Nanobody substitutions against a phage head-to-tail adaptor

The surface covered by this nanobody was a largely helical face of the Caudoviricetes head-to-tail adaptor, where aliphatic side chains lie among charged ones. Nothing here was measured; every structure and every effect on binding is a prediction.

Target sequence: MHDEHKLTAVRAAAAYGERVAIFAETLPAAQGIMPEFEALGIMADVVARFRRVNGSHSIAFDRSGGSIEFRSLNSNGCRGASFDRVYVPVCTEPDKVREVLPCLNVSGGPLVGY

Starting nanobody: QVQLVETGGGLVQAGGSLRLSCATSGFTLSTALSGWYRQAPGKERELVASIFANGNIIYADSVKGRFTISRDNAKNTISLEMNSLKPDDTAVYYCNILDFRRRSEDNWGQGTQVTVSS

Predicted starting complex, target first:
Amino acid sequence: MHDEHKLTAVRAAAAYGERVAIFAETLPAAQGIMPEFEALGIMADVVARFRRVNGSHSIAFDRSGGSIEFRSLNSNGCRGASFDRVYVPVCTEPDKVREVLPCLNVSGGPLVGY
Amino acid sequence: QVQLVETGGGLVQAGGSLRLSCATSGFTLSTALSGWYRQAPGKERELVASIFANGNIIYADSVKGRFTISRDNAKNTISLEMNSLKPDDTAVYYCNILDFRRRSEDNWGQGTQVTVSS
């Protein structure tokens, strides 16, 4: 994931309390993105909490109430969940994009190709 | 009680150089996300450069190779060295600090105008 996308996601969650979703094709691929956020050097344990629960990897920002969630396009997607900002791989198939768009219906927030 | 004060803006000919400085107080720069943003008339504020707590740096593609961000944790300053300036770099430049250990608020300076004439 490009560093500018990671920076924008962190600022949205940490500064503005946004609920951010980062999708990948598979759950292992989605969970593999979280270490890239740890490597940014602003995700020290004191500032952000990294959650590694089977099927539910996320970063929580306790002071803002924001979060970054790592999800699979091959699972239930965003059914029943609302997000303020969503990231999908740039080559995501249109049918899978259509399954993710409802996550943004309430917020009207951006869908970003990474 | 926090403060950010930008200096070093001004009018410069294309191809020239400027150095912006941001004096900060009330922050611990070694644990914050610091950077420079800019806003041209009629445009949204955009990233110029950011420096992470661990010293990692991100530049916007439009300034890469021409601009250099630096941070002095002991002097509480964030600097932006701007070389090979272009008219498209004309904007108000803002110093920014995101302190994750306090209410997670973005902190912005009042901005300094940079004008690049052709």

Residues are numbered sequentially along each chain, without an antibody numbering scheme. All substitutions were in the nanobody, each set made on the current lead, initially the starting design.

Round 1. Consider L33E/N96E, which was predicted to worsen binding greatly and was dropped. Leu33 in CDR1 had rested against target Leu7, Arg11 and Ile42, while Asn96 in CDR3 hydrogen-bonded to that arginine. No reliable complex emerged. Glutamates might seem suited to an arginine, but burying their charges beside aliphatic residues probably cost too much.

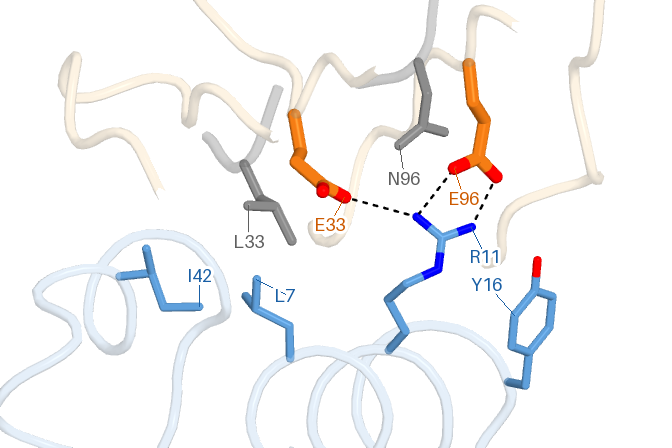
L33E/N96E with target Leu7, Arg11, Tyr16 and Ile42; old side chains are gray, new ones orange and target residues blue. Only one of the repeated predictions is pictured each time, with dashes for its possible hydrogen bonds; only those that persist from model to model count as bonds in the text.

Round 2. In the F52Y/F100P/R102Y variant, predicted recognition was far poorer than in the current lead, and the pose was uncertain. Phe52 in CDR2 had covered target Leu7, Leu40 and Ile42; Phe100 in CDR3 had met target Ala14, Ile42 and Val47; Arg102 only grazed target Arg63. A hydroxyl in a greasy site, or proline constraining CDR3, could explain the loss.

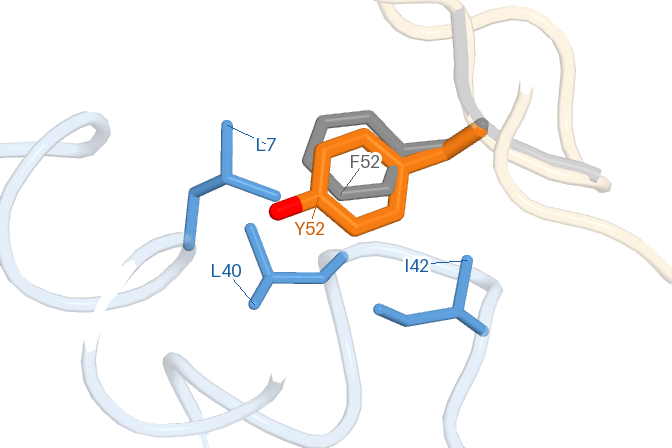
F52Y laid onto the earlier pose, with target Leu7, Leu40 and Ile42.

Round 3. A53S/Y59F/F100L rendered the nanobody a stronger predicted binder and became the current lead. Ala53 had made no lasting contact, whereas Ser53 hydrogen-bonded to target Asp45 through both side chain and backbone. Leu100 shifted onto target Ala14, Ala15 and Val46, its backbone bonding to Arg63. Position 59 stayed out of contact. The new polar bonds plausibly helped, although Leu33 lost some packing.

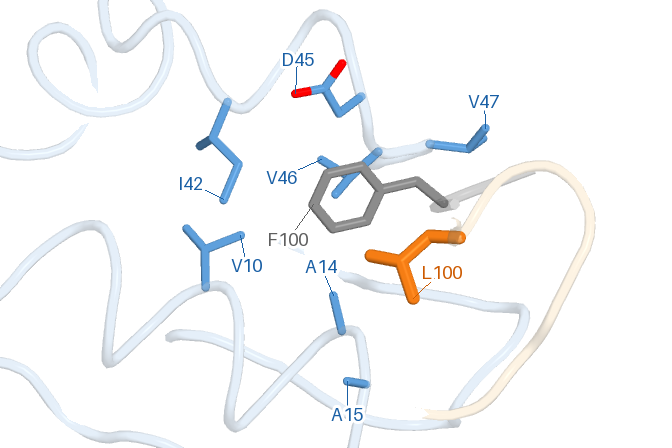
F100L with target Ala14, Ala15, Ile42, Val46 and Val47.

Round 4. L100F/R101G within CDR3 had a roughly neutral influence on predicted binding and was not kept. The restored phenylalanine lay against target Val10, Ala14 and Val47. Gly101 lost the arginine's hydrogen bond to the backbone of target Ala44 but kept its own backbone bond to Arg63, suggesting that the main chain mattered more here.

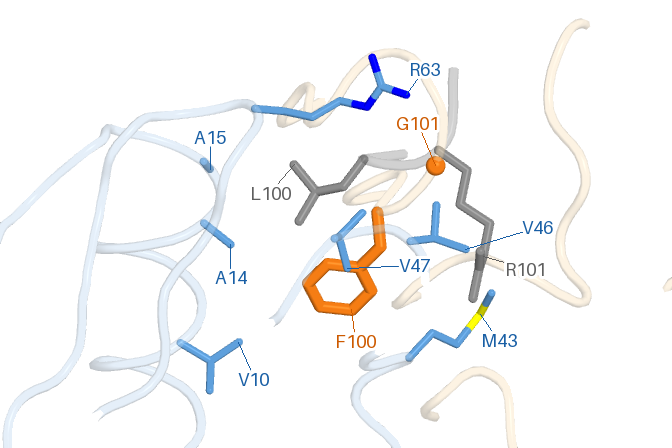
L100F/R101G with target Val10, Ala14, Val47 and Arg63.

Round 5. Consider N54D/R101Y, which sharply worsened predicted binding and left no dependable pose. Asn54 had only brushed target Gly41, and Arg101 had bonded to target Ala44 and Arg63. Since glycine had been tolerated at 101, losing the arginine seems an insufficient explanation; tyrosine's bulk or a new negative charge near target Asp45 may have interfered.

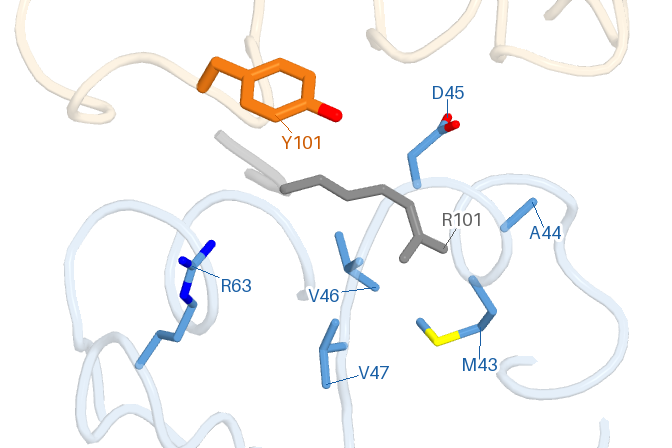
R101Y laid onto the earlier pose, with target Ala44, Asp45 and Arg63.

Round 6. In the S53V/L98Y/L100M variant, computed recognition fell far below that of the current lead, with no trustworthy pose. Valine lacked the hydroxyl that Ser53 offered target Asp45. Tyrosine may have crowded target Arg11, where Leu98 had rested, and methionine may have fitted less snugly than Leu100 against target Ala14, Ala15 and Val46.

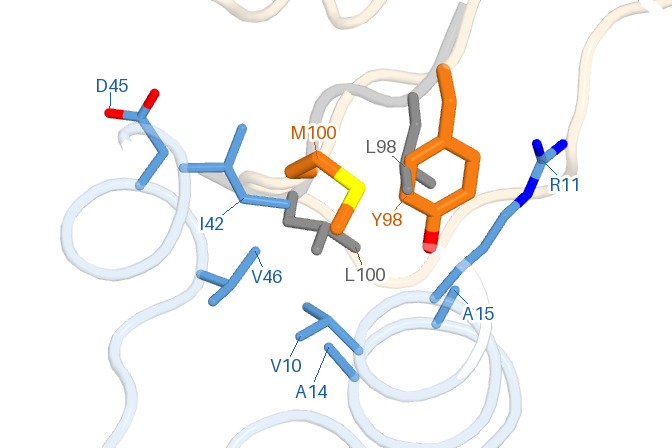
L98Y/L100M with target Arg11, Ala14, Ala15 and Val46.

Round 7. N54Q/S104G/D106L rendered the nanobody much less potent in the prediction, and it could not be placed reliably. Asn54 and Ser104 had made only glancing contacts, but Asp106 in CDR3 had formed a salt bridge with target Arg11 and a hydrogen bond with Tyr16. Leucine could supply neither, making it the likeliest cause.

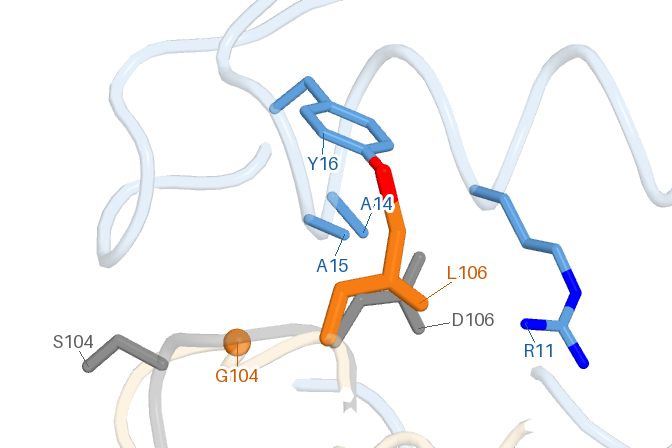
S104G/D106L with target Arg11, Ala14, Ala15 and Tyr16.

Round 8. T31I/S53L/L100G across the three CDRs strongly disfavored predicted binding, leaving the pose unresolved. Thr31 had scarcely reached target Asp45. Leucine at 53 removed a hydrogen-bonding partner for that carboxylate, while glycine at 100 removed the side chain covering target Ala14, Ala15 and Val46. Either loss could have been costly.

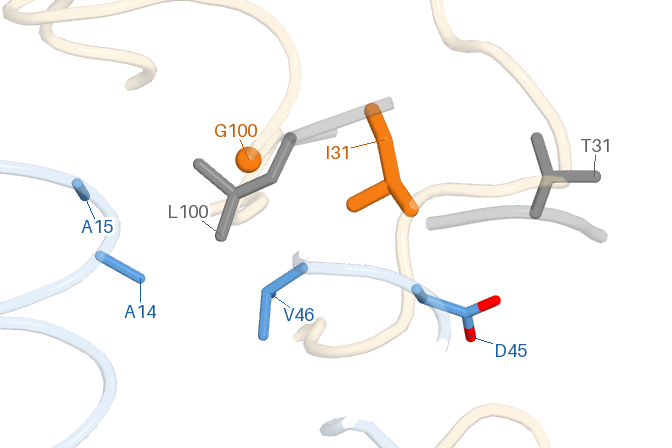
T31I/L100G with target Ala14, Ala15, Asp45 and Val46.

Round 9. Consider F52L/S104L, which improved predicted binding and became the current lead. Phe52 had by then been lying on target Gly41 and Ile42; the smaller leucine engaged Leu7 and Ile42. Ser104 had just skimmed target Ala15, whereas Leu104 pressed against Ala14 and Arg63. Nanobody Asn54 also gained a hydrogen bond to the backbone of target Leu40. Better nonpolar fit probably contributed.

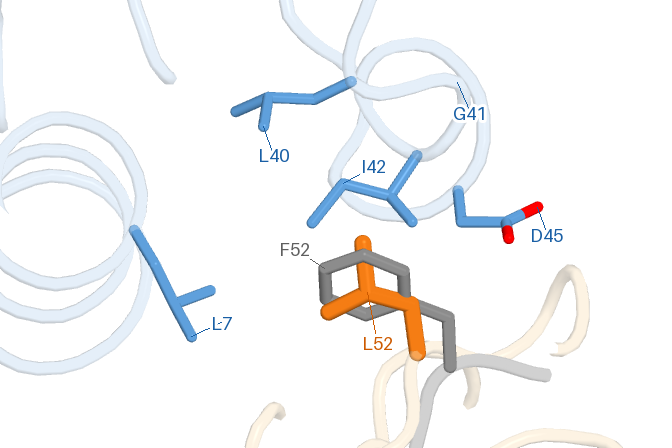
F52L with target Leu7, Leu40, Gly41 and Ile42.

Round 10. In the T31K/N56R/R101G variant, predicted recognition improved over the current lead, which it replaced. Asn56 in CDR2 had hardly met target Leu40, but the longer, cationic arginine formed a salt bridge with Asp3 and bonded to the Ala39 backbone. This apparently outweighed losing a salt bridge that Arg101 had acquired with target Asp45. Gly101 kept the backbone bond to target Arg63, and Lys31 made no stable contact.

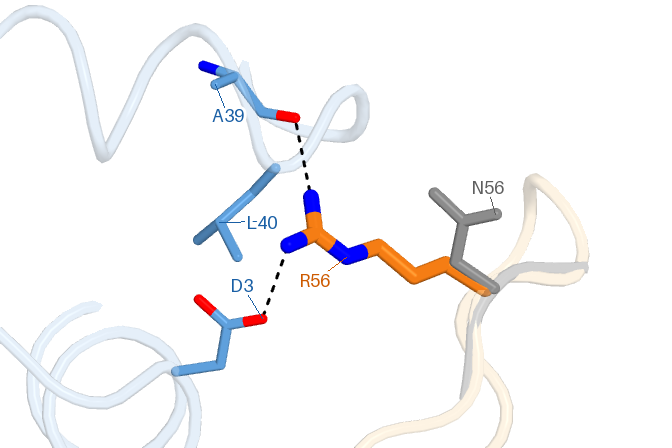
N56R with target Asp3, Ala39 and Leu40.

Round 11. L33F/R103Y/L104F rendered the nanobody more potent in the prediction and was carried forward. Leu33 had been touching only target Ile42; phenylalanine also reached Leu7 and Val46. Phe104 extended the leucine's contacts with target Ala14 and Val46 to Ala15, Val47 and Arg63. Position 103 remained out of contact, so broader burial by the rings seems the best explanation.

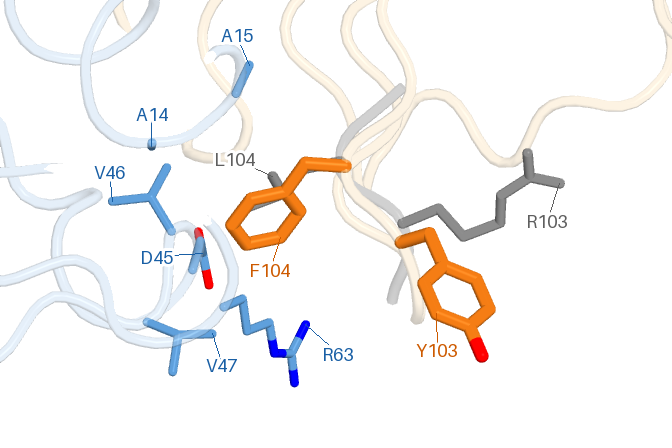
R103Y/L104F with target Ala14, Ala15, Val46, Val47 and Arg63.

Round 12. R56K/I58T/L98G within CDR2 and CDR3 heavily disfavored predicted binding, and no credible pose remained. Lysine preserved the charge of Arg56 but not its branched hydrogen-bonding group. Threonine offered less nonpolar surface than Ile58 to target Asp3 and Leu7, and glycine could not replace Leu98 against target Arg11 and Ala15. These losses may have compounded.

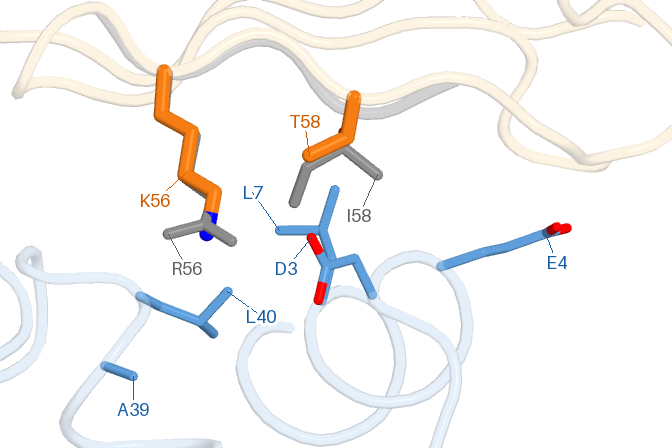
R56K/I58T laid onto the earlier pose, with target Asp3, Leu7, Ala39 and Leu40.

Round 13. Consider R56W/F104L/D106Q, which greatly weakened predicted binding and gave no reliable complex. It removed the charges that paired Arg56 with target Asp3 and Asp106 with target Arg11. Leucine had served at 104 in an earlier lead, so the missing salt bridges were the stronger suspects.

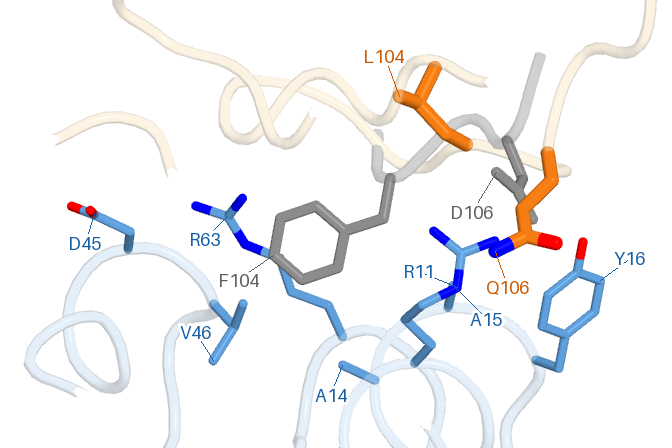
F104L/D106Q laid onto the earlier pose, with target Arg11, Ala14, Tyr16 and Val46.

Round 14. In the F33L/R56N/F104S variant, modelled recognition was much poorer than in the current lead. These were all returns to starting residues. Leu33 held only target Ile42, Asn56 lost the bonds to target Asp3 and Ala39, and Ser104 merely grazed target Ala14 and Ala15. This supported the value of the larger side chains as a group.

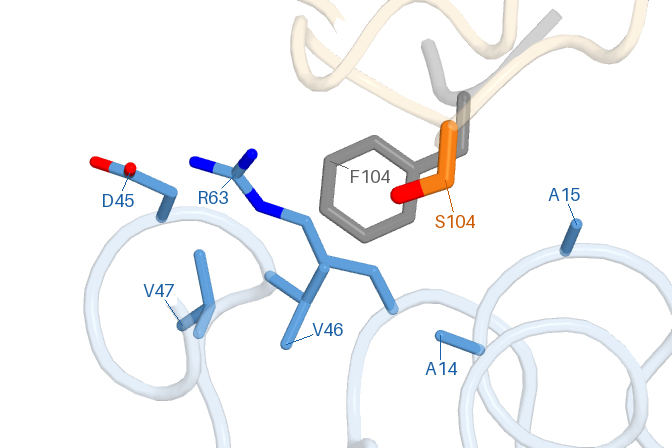
F104S with target Ala14, Ala15, Val46, Val47 and Arg63.

Round 15. S50G/R56Y/L98P rendered the nanobody a far weaker predicted binder, without a convincing pose. Ser50 had been marginal, just reaching target Leu7. Tyrosine could not reproduce the Arg56 salt bridge to target Asp3, and proline may have distorted CDR3 where Leu98 had lain against target Arg11 and Ala15.

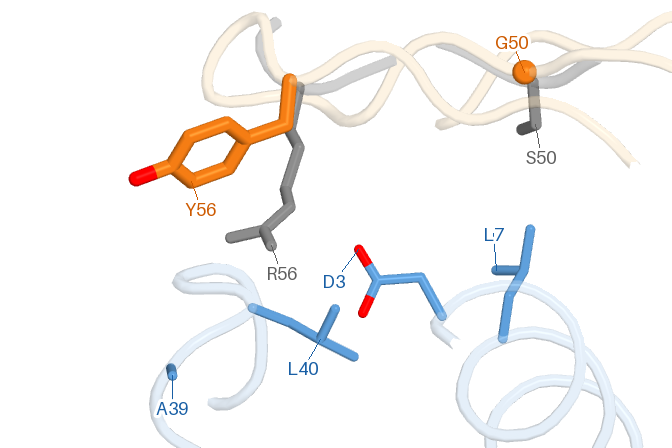
S50G/R56Y laid onto the earlier pose, with target Asp3, Leu7, Ala39 and Leu40.

Round 16. N96Y/F104A within CDR3 strongly disfavored computed binding, and the complex was ill defined. Tyrosine may have been too large where Asn96 had hydrogen-bonded to target Arg11. Alanine could cover little of the patch from target Ala14 to Val47 that Phe104 had spanned.

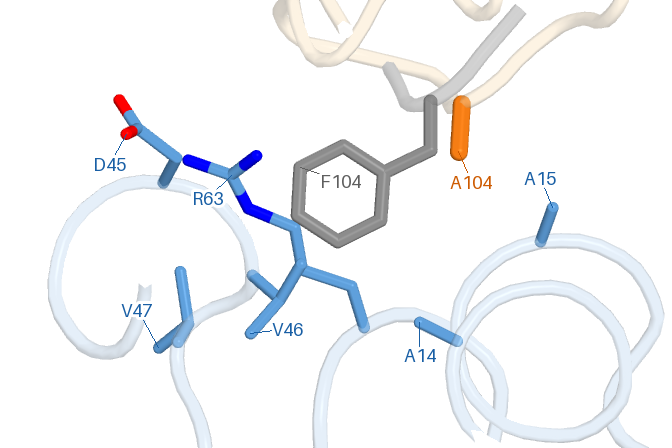
F104A with target Ala14, Ala15, Val46, Val47 and Arg63.

Round 17. Consider S50A/L52I/L98F, which worsened predicted binding considerably. The substituted positions kept their partners: Ala50 grazed target Leu7, Ile52 met Leu7 and Ile42, and Phe98 met Arg11 and Ala15. Nanobody Leu47, Asn54 and Arg56 lost some packing while Ile58 and Asp61 gained some, but the contacts did not explain so large a drop.

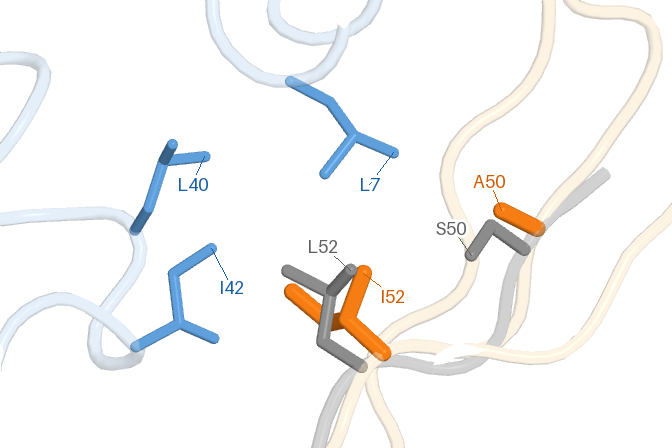
S50A/L52I with target Leu7, Leu40 and Ile42.

Round 18. In the S50D/N54F/R56K variant, predicted recognition was far below that of the current lead. Lys56 retained the salt bridge to target Asp3 but lost Ala39 and Leu40. Phe54 lay on target Gly41 and Ile42, without asparagine's hydrogen bonds to the Leu40 and Gly41 backbone. Asp50 pressed a charge against target Leu7. Unsatisfied polar groups probably accounted for much of the loss.

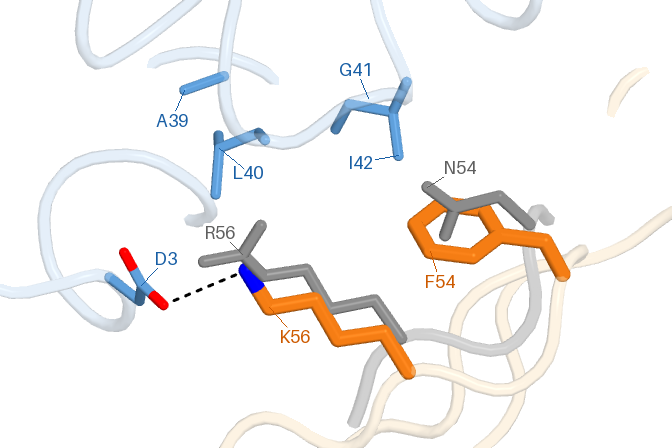
N54F/R56K with target Asp3, Ala39, Leu40, Gly41 and Ile42.

Round 19. R56F/D106F rendered the nanobody much less potent in the prediction, with no dependable pose. The rings replaced the charged partners of target Asp3 and Arg11, and could not hydrogen-bond to target Ala39 or Tyr16. Nonpolar bulk was apparently no substitute.

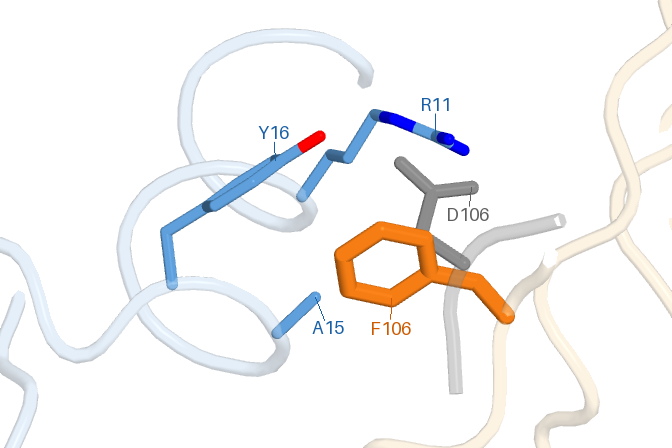
D106F with target Arg11, Ala15 and Tyr16.

The best design came from round 11 and carried T31K/L33F/F52L/A53S/N56R/Y59F/F100L/R101G/R103Y/S104F. It had a confidently modelled interface and was predicted to bind far better than the start.

Final nanobody: QVQLVETGGGLVQAGGSLRLSCATSGFTLSKAFSGWYRQAPGKERELVASILSNGRIIFADSVKGRFTISRDNAKNTISLEMNSLKPDDTAVYYCNILDLGRYFEDNWGQGTQVTVSS

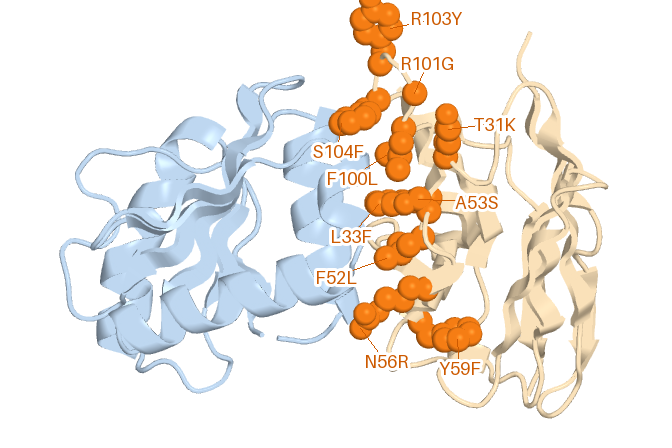
The whole final complex, target pale blue and nanobody pale orange, with side chains that differ from the start as orange spheres.

Because substitutions always came in groups, individual roles remain inferences. The predictions favored nonpolar cover over two target patches: nanobody Phe33, Leu52 and Ile58 around Leu7 and Ile42, and nanobody Leu98, Leu100 and Phe104 around Ala14, Ala15, Val46 and Val47. Size preferences were local, with rings favored at 33 and 104 and leucine at 52 and 98.

Around these patches, the predictions favored matched polar partners: Arg56 for target Asp3 and the Ala39 backbone, Asp106 for target Arg11 and Tyr16, and Asn96 and framework Tyr37 also for Arg11. Small hydrogen-bonding residues suited CDR2, with Ser53 facing target Asp45 and Asn54 the backbone of target Leu40 and Gly41. Position 101 appeared to need only its backbone, while 31, 59 and 103 made no lasting contact. The predictions argued against removing either salt bridge, placing acids against target Leu7, introducing proline at 98 or 100, or trimming the nonpolar CDR3 side chains to glycine, alanine or serine.